# Substitutions in a minibinder against ribonuclease VapC

The target is ribonuclease VapC from Campylobacterota.

Target sequence: MILLDTNILIQILKGDKITTDKVESLPESIAISSISAMELYYGAFNKKEVRKIEKFISLFEIIHLSREISTKSIKLIQTYAKSHNLDIPDSLIASTAIVNRCKLLTYNVRDFKYIDGIELS

Starting binder sequence: RPEANKFILKYAREILNSEDGDIDPSLPRDEFIEFREENPGWSEEEAIELFKRIFGEEEILKVLQ

This is the structural model for those sequences.
Amino acid sequence: MILLDTNILIQILKGDKITTDKVESLPESIAISSISAMELYYGAFNKKEVRKIEKFISLFEIIHLSREISTKSIKLIQTYAKSHNLDIPDSLIASTAIVNRCKLLTYNVRDFKYIDGIELS
Amino acid sequence: RPEANKFILKYAREILNSEDGDIDPSLPRDEFIEFREENPGWSEEEAIELFKRIFGEEEILKVLQ
Repeated sequence: MILLDTNILIQILKGDKITTDKVESLPESIAISSISAMELYYGAFNKKEVRKIEKFISLFEIIHLSREISTKSIKLIQTYAKSHNLDIPDSLIASTAIVNRCKLLTYNVRDFKYIDGIELS
Repeated sequence: RPEANKFILKYAREILNSEDGDIDPSLPRDEFIEFREENPGWSEEEAIELFKRIFGEEEILKVLQ
């Protein structure tokens, strides 16, 4: 299973052909974190956009947060926040991938590659 | 299972191109029949779960009767 980062989802929403072709050709099923769903809603400009985002998100399997994911994220922040500027959303996305043994697909490879236990797609 | 990725992205594009994000309610039956023909390695149950996610449970129950 491959977890899609928020920036991949944004490019799909924009209709970016390179991104959509890449995701269509992935050799595994895809999912999103609830963090990415929240980030998409948070970025909406109006209620019409919120309705489209709702329908878009419903297409994907969502990996929900858990005690294990939150515990992992606390450790990632403790380890990497001051050395690599790891922020809270990225720690939760990375922890979702690690705990669920998913590869992470992202355009921000530098934001994740230093994290012990991450596997990038 | 990666065959679902193509269908997910197809309907992502349909949502982007629609004014309200609505999908044509006539599509689920024809698409389900075509998907089953193109993907014989998928069980009916697996295909139903994918299509419920894309079109909604109520719409797919109508297709299955």

All structures and binding effects described here are computed predictions, not laboratory measurements.

## Helix 1 and its neighbours at the interface

Trial 1 makes N5V in the binder's first helix. N5 rests against target E24 and I30 and hydrogen bonds to the target backbone at E28 and I30. The prediction places N5V far below the starting design, which remains the incumbent, meaning the best design so far. The variant has no reliably modelled position on the target. Valine's side chain cannot form hydrogen bonds, so a plausible reading is that the asparagine holds the helix in register.

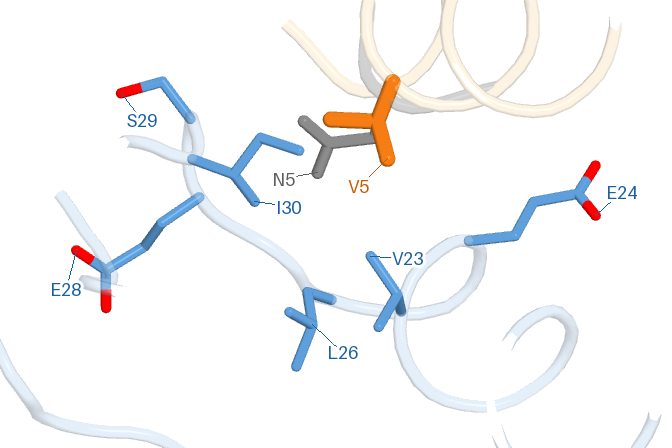
N5V beside target E24, E28 and I30, with the old side chain gray, the new one orange and target residues blue. Only one of the repeated predictions is pictured each time, with dashes for its possible hydrogen bonds; a bond that most other predictions lack is treated as absent in the text.

Trial 2 combines L9M and L16A. L9 sits among target I12, T20, V23 and E24, while L16 touches target L13 and makes a backbone hydrogen bond with target K52. In this variant, predicted binding is stronger than in the incumbent, and both substitutions carry forward. M9 and A16 keep the same partners, and binder K6, Y11 and R13 now reach target E24, L59 and T20, respectively. A more flexible or smaller side chain may let the helix settle, but this trial cannot separate the two changes.

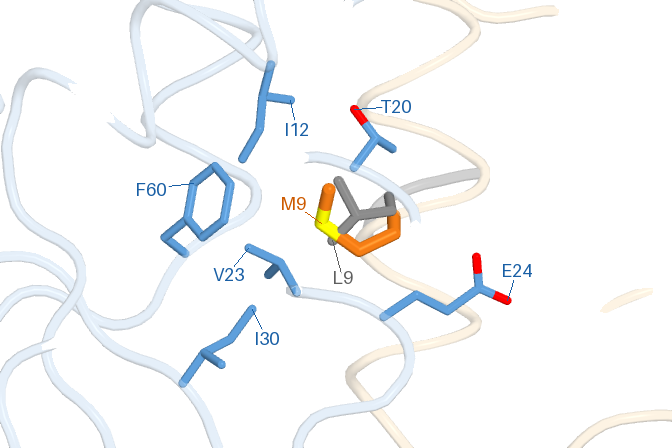
L9M with target I12, T20, V23 and E24.

Trial 3 pairs N5F with R53S. In the incumbent, N5 hydrogen bonds to the target backbone at L26, E28 and I30. R53, in helix 3, lies along target L59, F60 and E61 and hydrogen bonds to the L59 backbone. The computed effect on target engagement is a large reduction, and the pair is dropped. No dependable bound arrangement emerges. Both substitutions remove side chains that grip the target backbone, so either could be responsible.

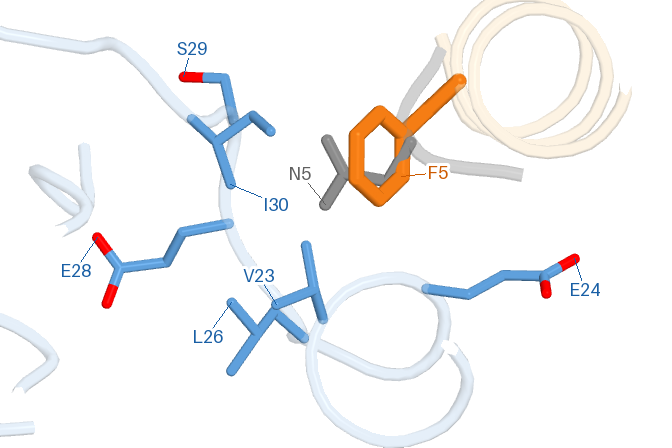
N5F with target E24, L26, E28 and I30.

Trial 4 makes M9F and D22Q. M9 occupies the patch of target I12, T20, V23 and E24, and D22, in the loop after helix 1, forms a salt bridge with target K55. Predicted affinity is essentially unaltered, so the incumbent stays. F9 trades target T20 for F60, and Q22 has no lasting partner. Binder D20 gains a salt bridge with target R51, while binder N5 and I8 stop packing against target I30 and binder K6 leaves target E24. The gains and losses may cancel.

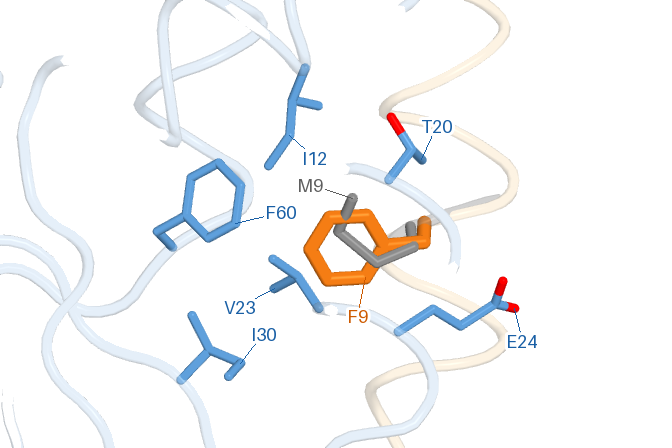
M9F with target I12, T20, V23, E24 and F60.

Trial 5 is I15D, replacing a helix 1 residue nestled among target K52, K55, F56 and L59. It is expected to make a much looser binder and is discarded. D15 only grazes target K55 and F56. Nearby contacts go too: binder A16 with target L13, binder S18 with target K52, and binder D22 with target K55. The lysines might seem to invite an acid, but their hydrocarbon stems, together with F56 and L59, probably form a greasy surface where burying a charge is costly.

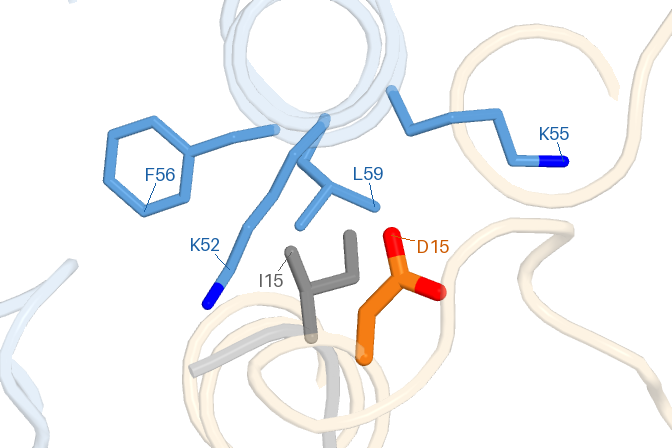
I15D with target K52, K55, F56 and L59.

Trial 6 combines I8F and E19Y. I8 touches target I30, L59 and F60, and loop residue E19 forms a salt bridge with target K48. The variant's predicted affinity sinks below that of the incumbent, which is kept. F8 retains only target I30, and Y19 leans on target K48 without the charge pairing. Binder R53 also loses its backbone hydrogen bond, among other shifts. An oversized ring, the missing salt bridge or both could explain the decline.

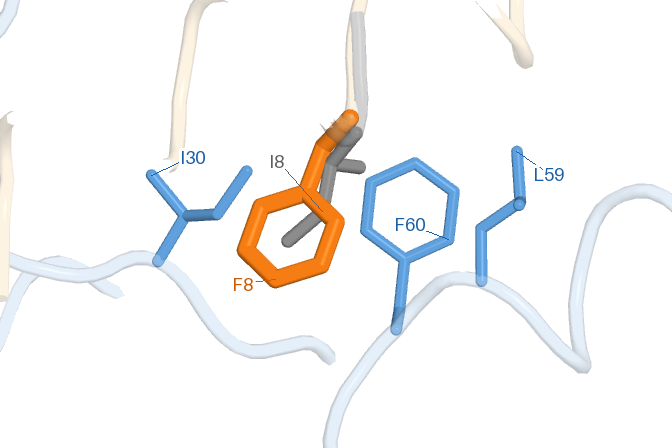
I8F with target I30, L59 and F60.

Trial 7 makes I8L and D22E, changing the residue on target I30, L59 and F60 and the one paired with target K55. The prediction puts this variant about level with the incumbent, and it is not adopted. L8 keeps target I30 and L59, binder M9 picks up target F60, and E22 makes no steady contact. Leucine appears to be an adequate aliphatic stand-in. The D22 salt bridge has again gone without a net penalty, which suggests it is dispensable, though a second substitution is present each time.

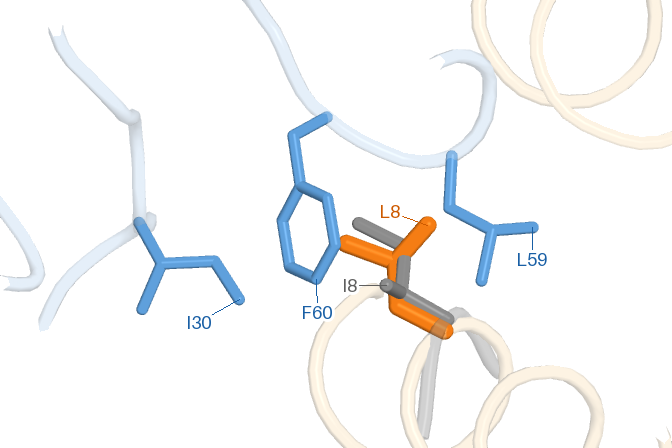
I8L with target I30, L59 and F60.

## The loop and the helices on either side

Trial 8 is I23F, at a loop position with no steady target contact. Modelled binding is about as strong as in the incumbent, which stays. F23 finds no partner either, and binder K6 slips off target E24. Extra hydrophobic surface presumably earns nothing unless it meets the target.

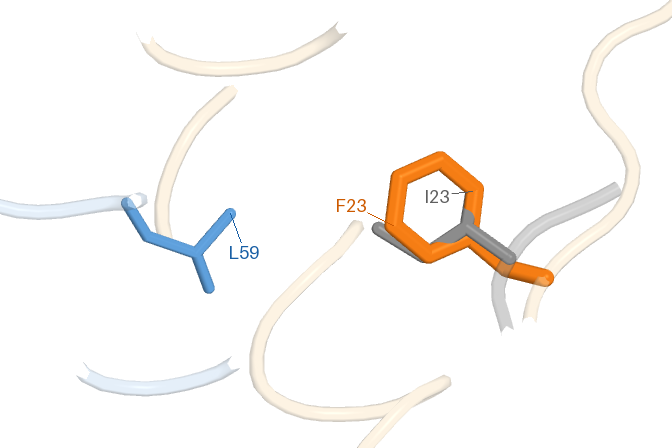
I23F with target L59.

Trial 9 makes S18N in the same loop, where S18 has a backbone hydrogen bond with target K52. Predicted target engagement is comparable to the incumbent's, so serine is retained. N18 makes the same bond, as is reasonable for an interaction that runs through the backbone.

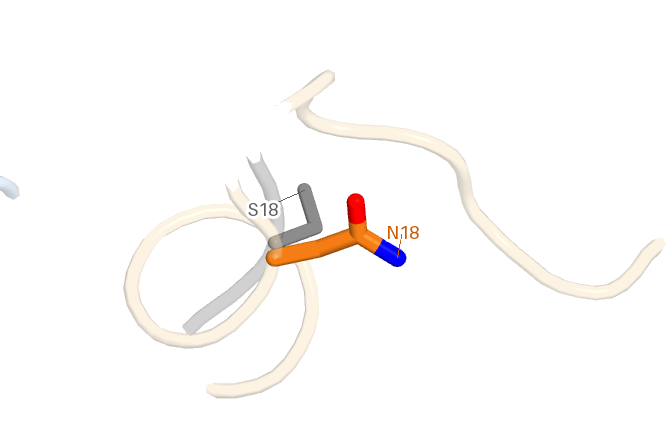
S18N, with no target residue near enough to draw.

Trial 10 is R13I in helix 1. R13 touches target T20 and forms salt bridges with target D21 and E24. Computed affinity is about unchanged, and the incumbent stands. I13 keeps the T20 contact and gives up both salt bridges. These charge pairs may contribute little overall, as often happens where water competes for them.

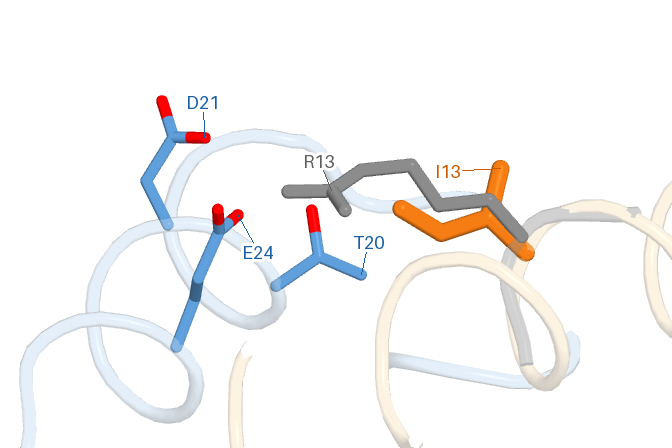
R13I with target T20, D21 and E24.

Trial 11 makes P28A in helix 2, where the proline has no persistent contact with the target. It is predicted to give a tighter binder and becomes the incumbent. A28 does not engage the target either, so contacts do not explain the gain. Alanine favors helices far more than proline does and may steady the binder's own fold.

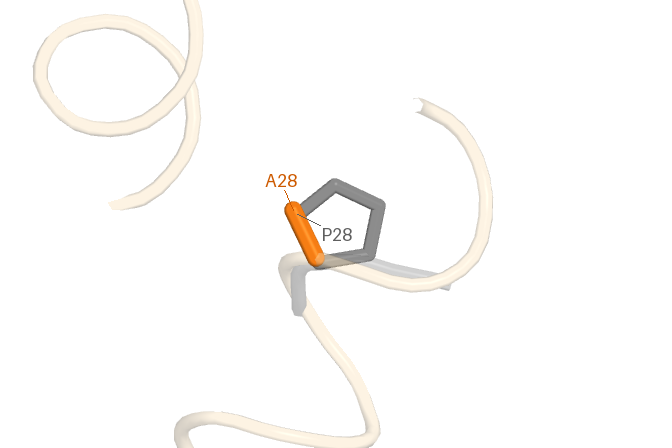
P28A, with no target residue within drawing range.

## Helices 1 and 3 against the target

Trial 12 is R53T. The arginine spans target L59, F60 and E61 and hydrogen bonds to the L59 backbone. Expected affinity falls below the incumbent's, so R53 stays. T53 touches only target L59, probably because it is too short to reach the rest. Here position 53 changes alone, so the loss can be assigned to it.

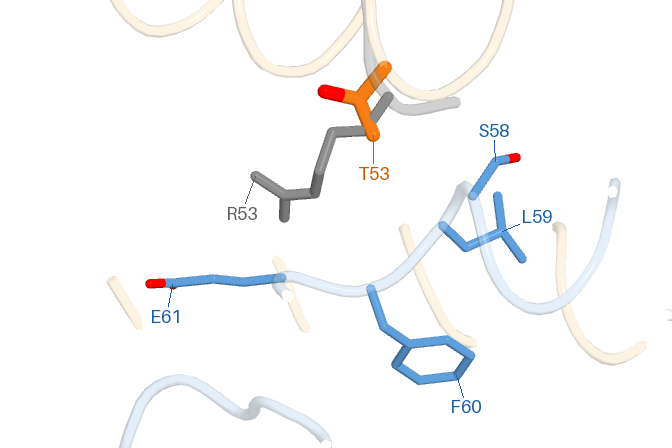
R53T with target S58, L59, F60 and E61.

Trial 13 makes N5W. In this incumbent, N5 lies against target E24 and I30 and bonds to the target backbone at L26 and E28. The calculation ranks N5W far below the incumbent, and it is set aside. W5 keeps a hydrogen bond to target E28 and touches target E28, S29 and I30, but binder I8 loses target I30 and F60. The bulky ring may lever the helix away. Since the smaller valine also fares badly, the site seems to need both compactness and hydrogen bonding.

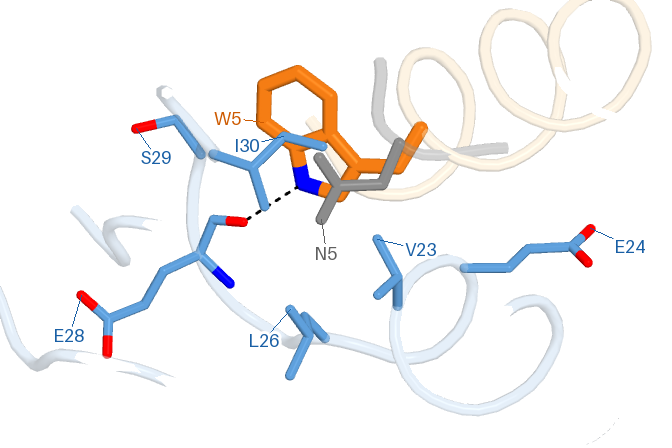
N5W with target E24, L26, E28, S29 and I30.

Trial 14 is M9L, restoring the starting residue where methionine meets target I12, T20, V23 and E24. The variant is predicted to hold the target about as firmly as the incumbent does, and M9 is kept. Leucine touches the same residues. This points to L16A as the likelier source of the gain in trial 2, although the comparison now includes P28A.

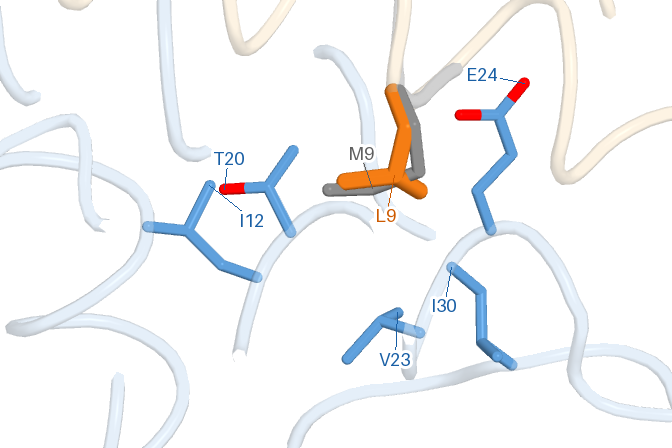
M9L with target I12, T20, V23 and E24.

Trial 15 makes P2I at the start of helix 1, where the proline rests on target P27 and E28. Modelled engagement with the target is reduced, so P2 remains. I2 touches only target P27. Binder A12 leaves target F56, and binder R53 stops packing against target L59 while gaining a backbone hydrogen bond with target S58. Proline suits the first turn of a helix, and its compact ring may seat this end against the target loop.

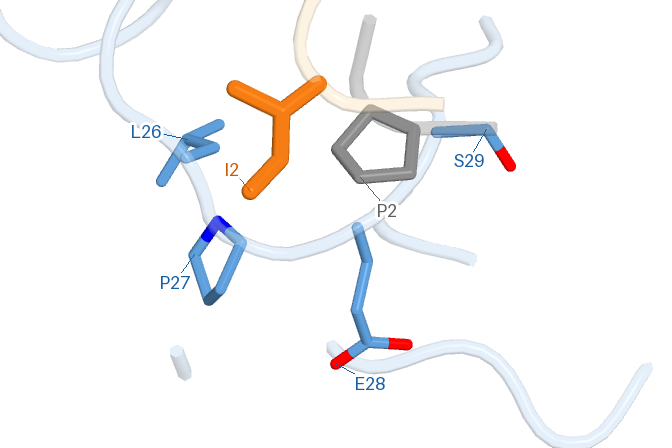
P2I with target L26, P27, E28 and S29.

Trial 16 is I54M, at a helix 3 residue that touches target L59. Predicted affinity is compromised, and the incumbent is unchanged. M54 still touches L59, so the contacts offer no explanation. The stiffer, branched isoleucine may simply fit the space better.

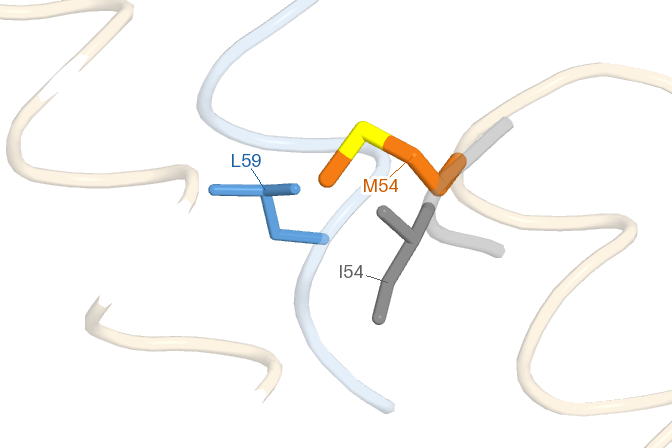
I54M with target L59.

## The loop and helix 2

Trial 17 combines D20E and G21S. D20 forms a salt bridge with target K48 and a backbone hydrogen bond with target K55, while G21 brushes target K52 and K55. The pair is expected to loosen binding and is not carried forward. E20 has no stable contact, S21 still only skims the two lysines, and binder S18 loses its bond to target K52. The loop's shape may depend on the shorter acid, on glycine's backbone freedom, or on both.

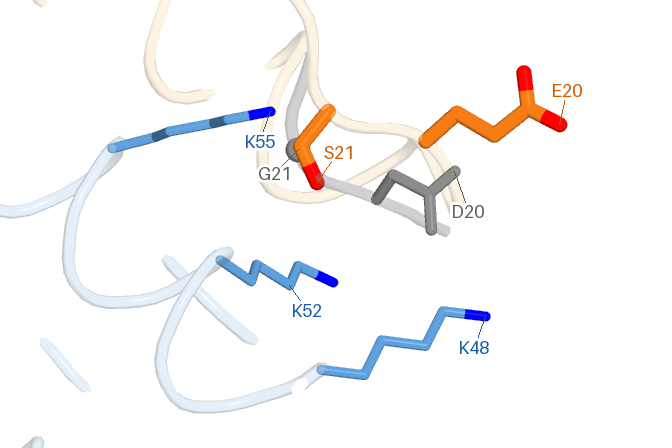
D20E and G21S with target K48, K52 and K55.

Trial 18 makes E31D in helix 2, where E31 has no regular partner on the target. The variant's computed affinity rises above the incumbent's, and it takes over. D31 also makes no steady contact, and the only interface change is that binder A12 no longer touches target F56. The contacts do not account for this improvement.

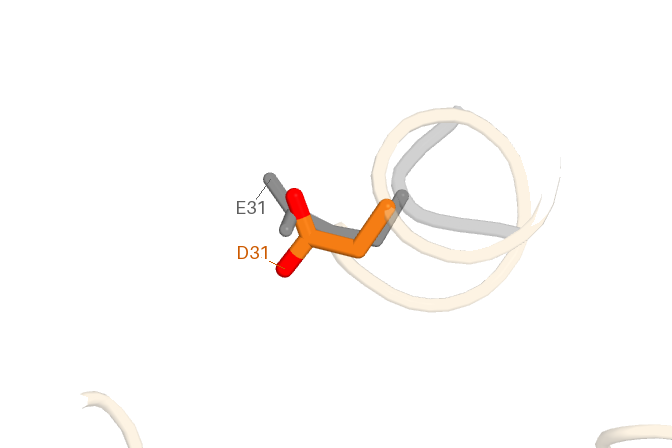
E31D, with no target residue close enough to show.

## The interface as a whole

The best design carries L9M, L16A, P28A and E31D. It is predicted to bind far better than the starting design, and its interface is modelled with confidence.

Final binder sequence: RPEANKFIMKYAREIANSEDGDIDPSLARDDFIEFREENPGWSEEEAIELFKRIFGEEEILKVLQ

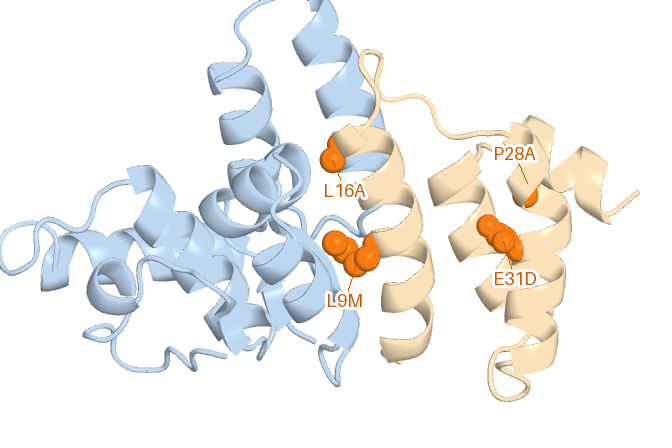
The final complex, with the target pale blue, the binder pale orange and side chains that differ from the start as orange spheres.

Against this target, the predictions favor a binder anchored through helix 1. Position 5 does best with asparagine, whose small amide bonds to the target backbone around L26 and E28. Position 15 favors a hydrophobic residue such as isoleucine against target F56, L59 and the adjacent lysines. Between them, aliphatic side chains serve well: isoleucine or leucine at 8, and methionine or leucine at 9. Alanine is enough at 16 and is probably preferable to leucine.

Around that core, the predictions favor binder P2 on target P27 and E28, binder R53 and I54 over target L59, and a loop that keeps E19, D20 and G21 near the target's lysines, although the loop evidence comes from paired substitutions. Binder positions 13, 18, 22 and 23 tolerate the changes tried, and A28 and D31 help without steady target contact. The changes to avoid are hydrophobic or bulky residues at 5, an acid at 15, a short side chain at 53, isoleucine at 2 and methionine at 54.